# Mutating a minibinder against a DUF1223 protein

The target is a DUF1223 domain-containing protein from Gammaproteobacteria, possibly just one domain of it. Its binding site spans helices and loops, mixing aromatic side chains with several arginines. The binder has 66 residues. Every structure and outcome here comes from computed models of the complex, not from measurement.

Target sequence: MTSVHAVLAAAAALWAAAAAAETITLESPLEQVAVLELYTSHGCNSCPPADAWLRGLTAHPALWRELVPLSFHVDYWDRLGWPDRFARADFSRRQRDYQHSGGIDTVYTPGFVLNGREWRGWFRRAEPAFALGPAVGRLAITVTVGETATVTFRPQGEHDSLQAQFAVLGFGLSSPIGGGENAGKDLREDFVVLGMTQGAAVAGTAVMEWRLPWPQLKDGPAARHGIAAWVSAPGDPRPLQAVGGWLP

Starting binder: MIRFRVIKRKDGLYLIFEVKDENGNPLDASFEGLADDEEEVEKLLEIVAEFHEDYPEAKEIEIIEV

Here is the predicted structure of the unmutated complex.
């Protein structure tokens, strides 16, 4: 009798912990949501002002509804100074993919890409207008933290094959820097892509669906998290549609 | 005068990582760049010139081969 009660109590505790996990669903409008990508690094002396500017978008009225900001840490400065704990070779490759597709001409940090095209307005401190684009379709993501996400896209009209991406974003990150050009600084960062997964190409239909694993996340305590998902043509990093929002 | 420090690696990769004025101060609205060849180096330098009108033609390039 004691063994059966202990087993049932342990099973109930495990079930209760699983039941505490929250499932969220985020859906885009029909119109294209703006995606602003920052390519950055802890080893980049010019990057902290751009990181701070991107951090200010947490208060922007367009956030999530008309705009999804993403910070991608590149790895190509790591060997010249302080290794960047958020850096991934995949993020450097994503920037190179834009160069190969003609979205950018050259590779540099801080580098902004707005809706798949190099945005140089940063150097003039321009204020971009983050407005919805043309109707392209509705993108939705349903996920429970740590579990496989379901991404669905309902295109406006016919499309060829698409891929989907799922990113987990970190906010309120502090990074004390011990070496390189930023030595002695305590960098503060938001919208940091902590991890990302990509699905296989799915043929264009009225409803496209991907099941995307929860990404392996880069280490570090975050004050809060967000998520983003987007769809793109195979071999082309440019987002066709995006959705993003806070994790509870 | 804008000063550029460029490291040319033995594998042919160029690293552009010091963009400063003639007094050694960092330029406002600057970058660090990565290039595969000299044509890409020139493209990166043109970006700096585009946004720093006071220094359009005065530049010093130090190439360090490693």
């Amino acid at each position: 009798m004691t063994s059966v009660h202990a087993v049932l109590a342990a099973a109930a505790a495990l079930w209760a912990a699983a039941a505490a996990a929250e499932t969220i669903t985020l859906e885009s409008p029909l119109e294209q949501v703006a995606v602003l990508e920052l390519y950055t690094s802890h080893g980049c002396n010019s990057c902290p002002p751009a990181d701070a500017w991107l951090r200010g978008l947490t208060a922007h009225p367009a956030l999530w509804r008309e705009l999804v900001p993403l910070s991608f840490h590149v790895d190509y400065w790591d060997r010249l100074g302080w290794p960047d704990r958020f850096a991934r070779a995949d993020f450097s490759r994503r920037q190179r993919d834009y160069q190969h597709s003609g979205g950018i001409d050259t590779v540099y940090t801080p580098g902004f890409v707005l809706n798949g095209r190099e945005w140089r307005g940063w150097f003039r401190r321009a204020e971009p207008a983050f407005a919805l684009g043309p109707a392209v379709g509705r993108l939705a993501i349903t996920v429970t933290v740590g579990e496989t996400a379901t991404v669905t896209f309902r295109p406006q009209g016919e499309h060829d094959s698409l891929q989907a991406q799922f990113a987990v974003l970190g906010f309120g990150l502090s990074s004390p820097i011990g070496g390189g050009e930023n030595a002695g600084k305590d960098l503060r960062e938001d919208f940091v892509v902590l991890g990302m997964t990509q699905g296989a190409a799915v043929a264009g239909t009225a409803v496209m669906e991907w099941r995307l694993p929860w990404p392996q996340l880069k280490d570090g305590p975050a004050a809060r998290h967000g998520i983003a998902a987007w769809v793109s043509a195979p071999g082309d990093p440019r987002p066709l549609q995006a959705v993003g929002g806070w994790l509870p | 005068m804008i000063r550029f420090r460029v490291i040319k690696r033995k594998d042919g990769l160029y690293l552009i990582f010091e963009v400063k004025d003639e007094n050694g101060n960092p330029l406002d609205a600057s970058f660090e760049g990565l290039a595969d060849d000299e044509e890409e180096v020139e493209k990166l330098l043109e970006i700096v010139a585009e946004f720093h009108e006071d220094y359009p033609e005065a530049k010093e390039i130090e190439i360090i081969e490693v």

Each trial mutates the working design, the best binder so far. Mutated residues are the binder's, and their contact partners are the target's.

## Trial 1: E32Q

The binder's loop residue Glu32 touches Cys44 and Trp77, hydrogen-bonds to the backbones of Asn45 and Thr109, and lies near the like-charged Glu181. Does the E32Q variant lose affinity?

Yes, predicted affinity falls. The model cannot place this variant reliably, so no contacts explain the loss.

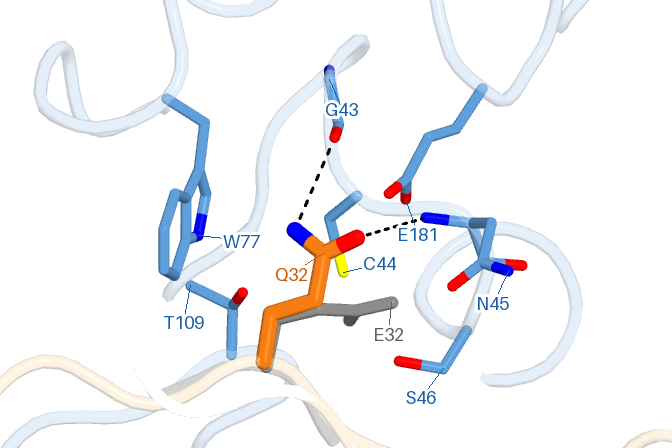
E32Q near Asn45, Trp77, Thr109 and Glu181, with the old side chain gray, the new one orange and target residues blue. These views use one predicted model apiece and draw its polar contacts as dashes; the text goes by what most predictions agree on, which may be fewer bonds.

## Trial 2: L44R

Leu44, in the binder's first helix, rests against Thr106 and Tyr108. How does L44R alter recognition of the target?

Predicted recognition worsens sharply, with no dependable binding arrangement. A long, charged side chain probably fits this snug contact poorly.

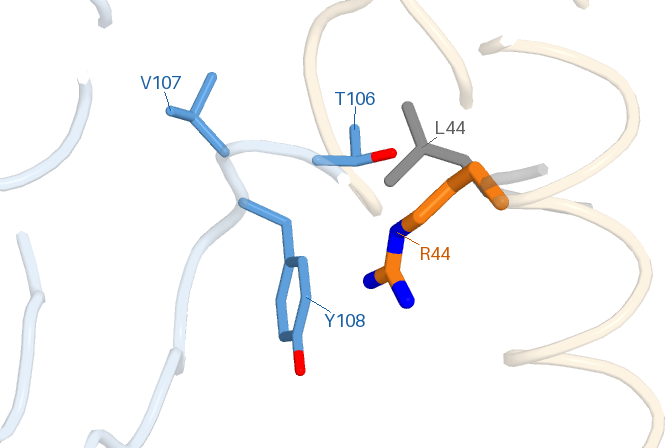
L44R beside the target's Thr106, Val107 and Tyr108.

## Trial 3: L34F, I47Y and F51I

Leu34, on the binder's third strand, touches Tyr76 and Val107 and pairs backbones with the latter. In the helix, Ile47 meets Tyr108 and Arg120, while Phe51 meets Arg120, Phe123 and Arg124. If the working design acquires L34F, I47Y and F51I, which way does binding move?

Steeply downward, the model predicts, and placement becomes uncertain. The new rings may crowd the interface, but no mutation can be blamed individually.

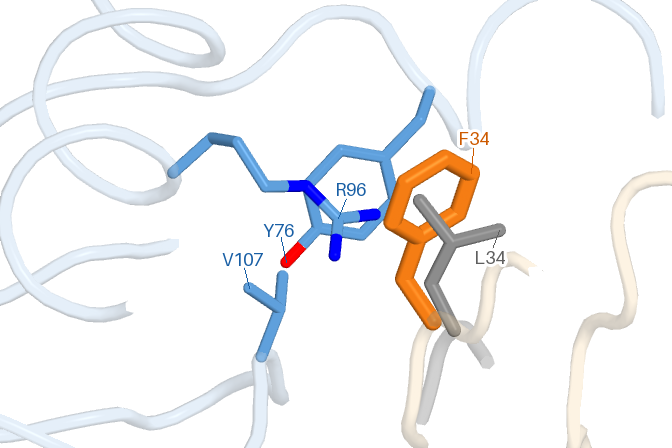
L34F among the target's Tyr76, Arg96 and Val107.

## Trial 4: F31D, E32R and E40L

The binder's Phe31 lies against Tyr108 and Phe123, Glu32 sits by Trp77, and helical Glu40 hydrogen-bonds to Gln99. Would you expect F31D, E32R and E40L to loosen the binder's hold?

Yes, the predicted hold loosens greatly, and no trustworthy arrangement emerges. Putting aspartate against aromatic rings could be costly, though the effects are inseparable.

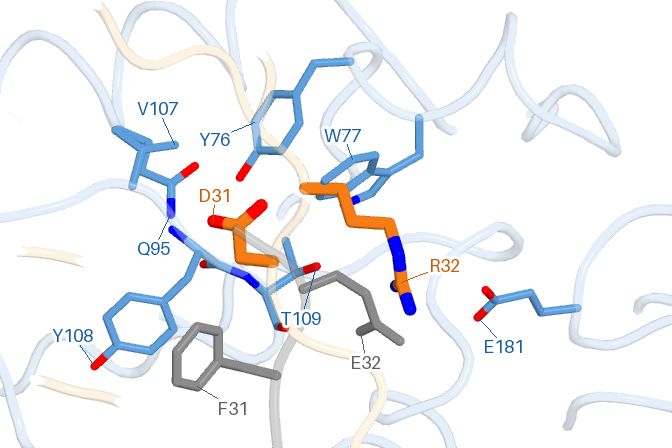
E32R and F31D, laid onto the earlier design's pose, near Trp77, Tyr108 and Glu181.

## Trial 5: E32F and I47Q

Glu32 still adjoins Trp77 and Thr109, and Ile47 touches Tyr108 and Arg120. What do E32F and I47Q do to the strength of the complex?

They weaken it greatly in prediction, leaving the binder's position unresolved. Either a ring in the loop or a polar group against Tyr108 might be responsible.

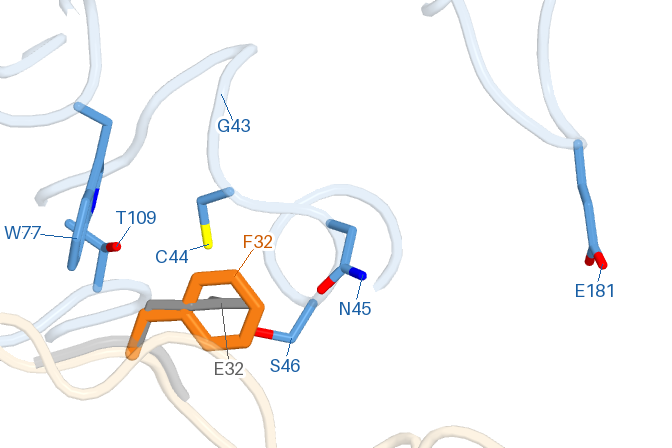
E32F near the target's Cys44, Asn45, Trp77 and Thr109.

## Trial 6: R9F, F31P and E32K

Arg9, on the binder's first strand, lies near the like-charged Arg79. Phe31 touches Tyr108 and Phe123, and Glu32 is near Glu181. Does the variant with R9F, F31P and E32K lose affinity?

No, it gains predicted affinity and becomes the working design. The binder shifts: Phe9 grazes Arg79, Pro31 meets Trp77, and Lys32 retains the backbone bond to Thr109. Relief of charge repulsion may help, and proline may stiffen the loop, but this trial cannot divide the credit.

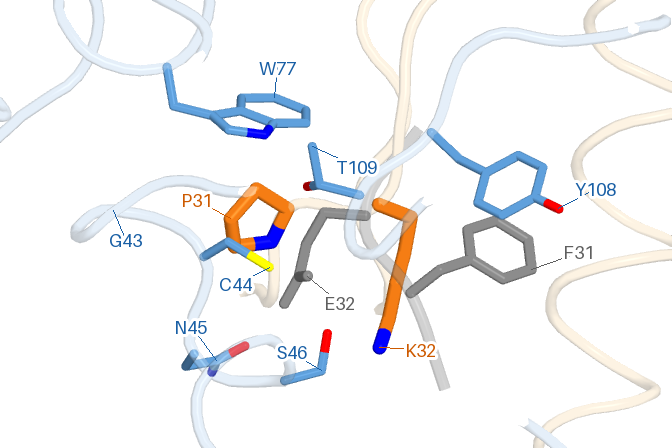
E32K and F31P near the target's Asn45, Trp77, Tyr108 and Thr109.

## Trial 7: L44F

Leu44 lies against Thr106 and Tyr108. How does L44F change recognition?

Computed recognition worsens drastically, without a credible placement. Since arginine also does badly, this spot probably needs leucine's size and shape as well as its hydrophobicity.

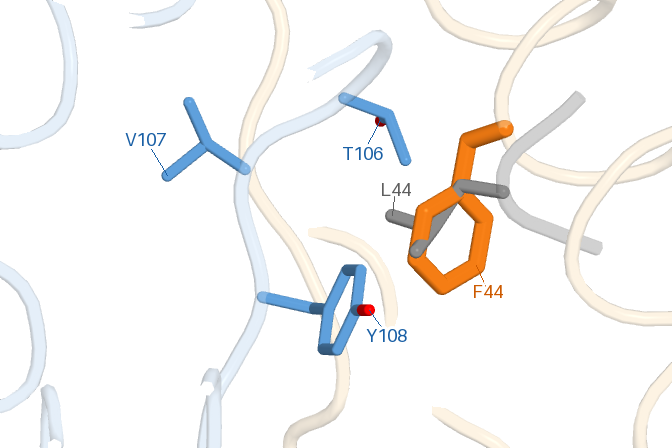
L44F beside the target's Thr106, Val107 and Tyr108.

## Trial 8: K32E

Lys32 hydrogen-bonds backbone to backbone with Thr109. If K32E restores the original glutamate, which way does binding move?

Downward, according to the model. Glu32 keeps that bond, adds one to Ser46 and touches Trp77, while the binder's Phe17 loses Leu80. Lysine may better suit the neighbourhood of Glu181, but charge alone cannot explain why glutamine earlier fares worse than glutamate.

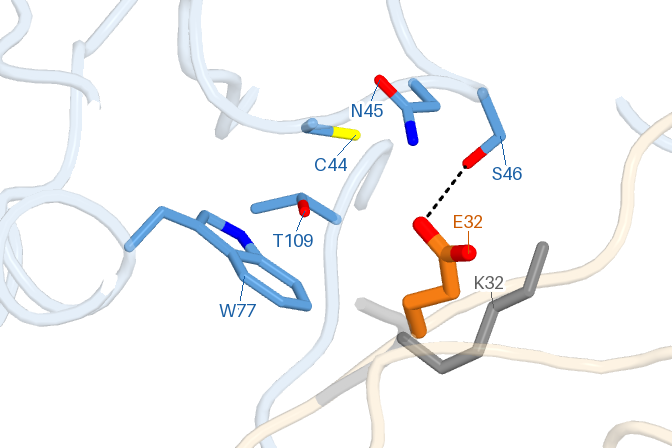
K32E near the target's Ser46, Trp77 and Thr109.

## Trial 9: F17G, I47L and F51L

Phe17, on the binder's second strand, touches Trp77 and Leu80. Ile47 meets Thr106, Tyr108 and Arg120, and Phe51 meets Tyr108 and Phe123. Would you expect F17G, I47L and F51L to loosen the hold?

No, the predicted hold is about unchanged, and the working design stays. The binder shifts, Gly17 makes no lasting contact, Leu47 gives up Thr106, and Leu51 keeps only Phe123. The binder's Pro31 moves onto Tyr108 and Phe123, perhaps compensating.

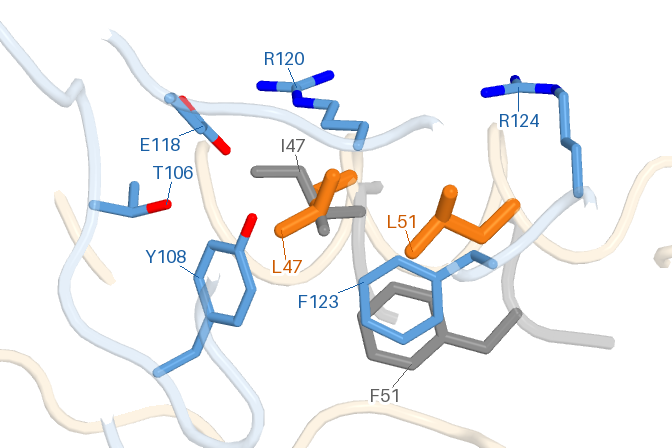
I47L and F51L near the target's Tyr108, Arg120 and Phe123.

## Trial 10: I47L

Ile47 touches Thr106, Tyr108 and Arg120. What does I47L alone do to the complex?

It strengthens the modelled complex and is carried forward. Leu47 keeps Tyr108 and Arg120, and Pro31 again reaches Tyr108 and Phe123. Leucine, branching farther from the backbone, may seat the helix better. By implication, F17G and F51L together cancel this gain in the previous trial.

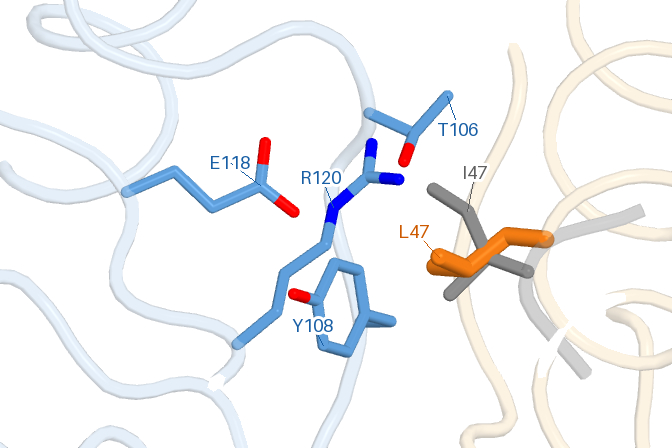
I47L near the target's Thr106, Tyr108 and Arg120.

## Trial 11: L34I and D36E

Leu34 touches Tyr76, Arg96 and Val107, while the loop residue Asp36 forms a salt bridge with Arg96. Does the variant with L34I and D36E lose affinity?

No, predicted affinity rises, and both mutations join the working design. Ile34 keeps Tyr76 and Val107 and gains a backbone hydrogen bond to Arg96. Glu36 retains the bridge, leans against Arg96 and hydrogen-bonds to His100. Isoleucine's strand preference and glutamate's longer reach could each contribute.

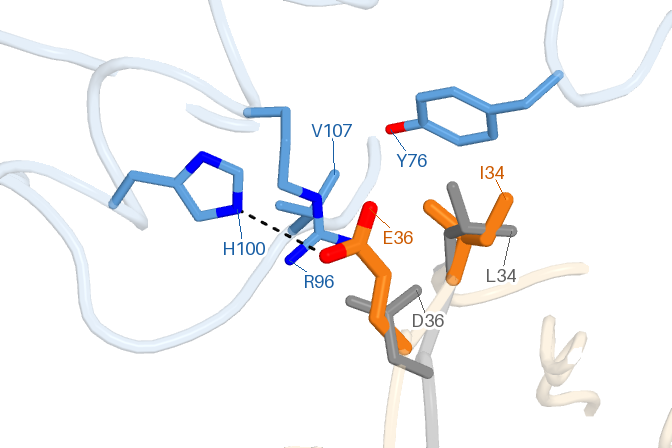
L34I and D36E among the target's Tyr76, Arg96, His100 and Val107.

## Trial 12: E40A

The binder's Glu40 now also forms a salt bridge with Arg96. How does E40A alter recognition?

Recognition is predicted to worsen severely. Ala40 has no stable contact with the target, suggesting that this charge pair matters even with Glu36 present.

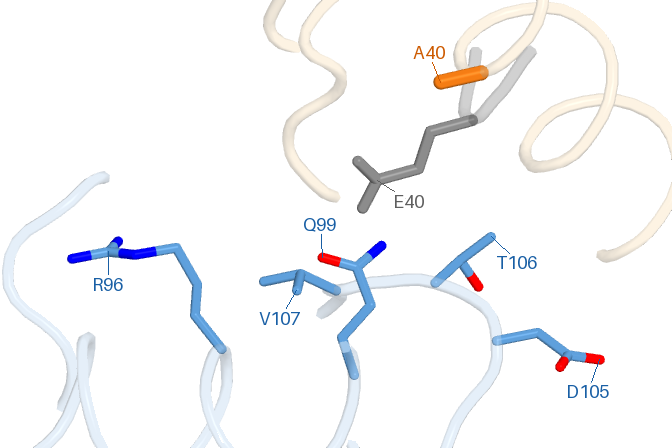
E40A near the target's Arg96, Gln99 and Thr106.

## Trial 13: F9Y, E50P and E53F

Helical Glu50 forms salt bridges with Arg120 and Arg124, while Phe9 and the loop residue Glu53 have no persistent partners. With F9Y, E50P and E53F, which way would binding move?

Downward, in prediction. Tyr9 only brushes Arg79 and Leu80, and neither Pro50 nor Phe53 engages the target consistently. Losing the bridges and putting proline in a helix are plausible causes, though neither is tested alone.

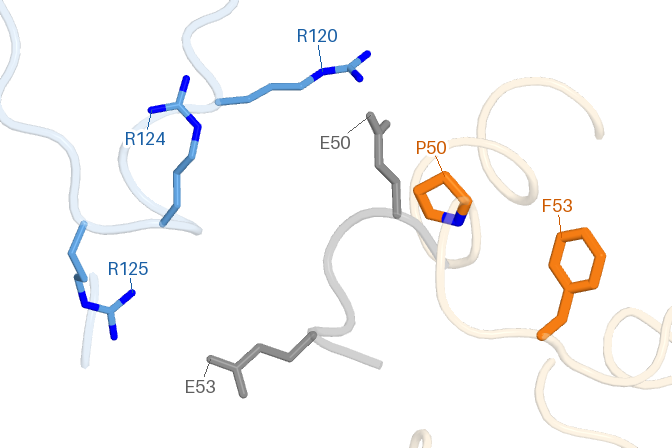
E50P and E53F near the target's Arg120, Arg124 and Arg125.

## Trial 14: I34V

Ile34 touches Tyr76 and Val107, and its backbone bonds to Arg96 and Val107. Would you expect I34V to loosen the hold?

No, the computed hold is about the same, and the working design keeps isoleucine. Val34 preserves all these contacts, so the extra carbon seems dispensable.

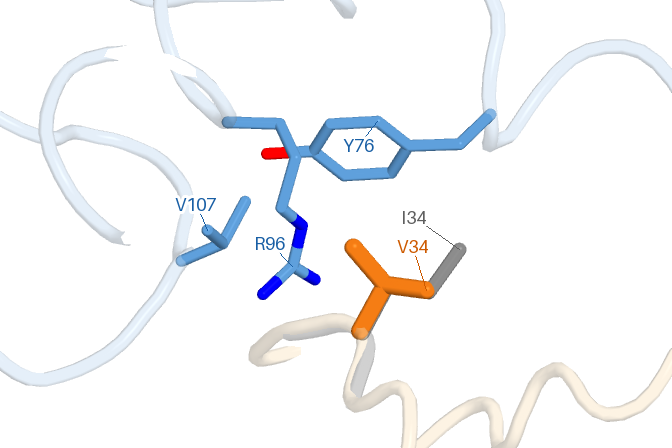
I34V among the target's Tyr76, Arg96 and Val107.

## Trial 15: L13R and G33E

On the binder's strands, Leu13 skims Arg79, and Gly33 lightly contacts Trp77, Val107 and Tyr108. What do L13R and G33E do to the complex?

They weaken it markedly in the model, which finds no convincing arrangement. Arg13 may repel Arg79, or Glu33 may lack room where glycine fits.

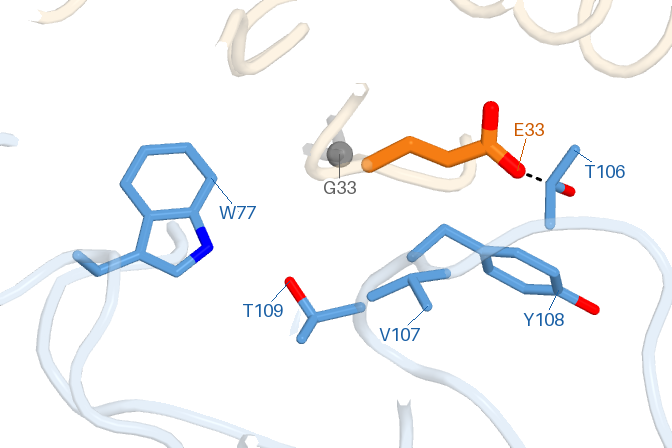
G33E near the target's Trp77, Val107 and Tyr108.

## Trial 16: A29E

The binder's loop residue Ala29 only grazes Asn45. Does the A29E variant lose affinity?

No, it gains predicted affinity and is kept. Glu29 brushes Ser46, Pro49 and Arg125, while the binder's Pro31 gains Phe123 and Lys32 gains Trp77. Attraction to Arg125 or a resettled loop may help, but such light contacts leave the reason uncertain.

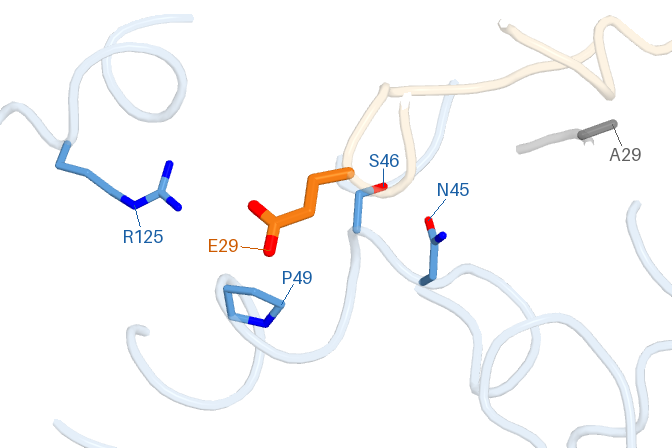
A29E, with the old binder laid onto the new pose, near Asn45, Ser46, Pro49 and Arg125.

## The resulting design

The best design carries R9F, A29E, F31P, E32K, L34I, D36E and I47L. Its interface is modelled confidently, and it is predicted to bind far better than the starting binder.

Final binder: MIRFRVIKFKDGLYLIFEVKDENGNPLDESPKGIAEDEEEVEKLLELVAEFHEDYPEAKEIEIIEV

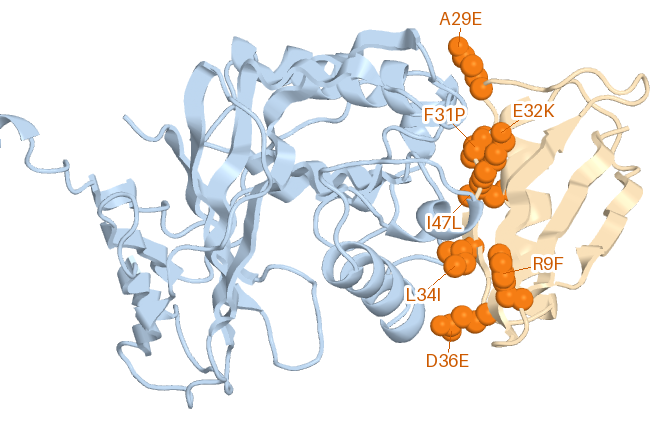
The whole final complex, with the target pale blue, the binder pale orange and side chains that differ from the start as orange spheres.

## What this target wants

The predictions favor backbone pairing of binder positions 32 and 34 with the target's Thr109 and Val107, using isoleucine or valine at 34. Lysine is preferred to glutamate at 32, where it finally forms a salt bridge with the target's Glu181. Leucines at 44 and 47 suit the target's Tyr108, while the binder's Pro31 and Phe51 cover Phe123.

Around this core, the models favor acidic side chains facing the target's arginines: Glu36 and especially Glu40 at Arg96, Glu50 at Arg120, and perhaps Glu29 near Arg125.

The predictions argue against arginine or phenylalanine at binder position 44, glutamine at 32 and alanine at 40. Evidence from combined mutations also suggests caution with aromatic rings at 34 and 47, glutamate at 33, proline at 50 and positive charge facing the target's Arg79.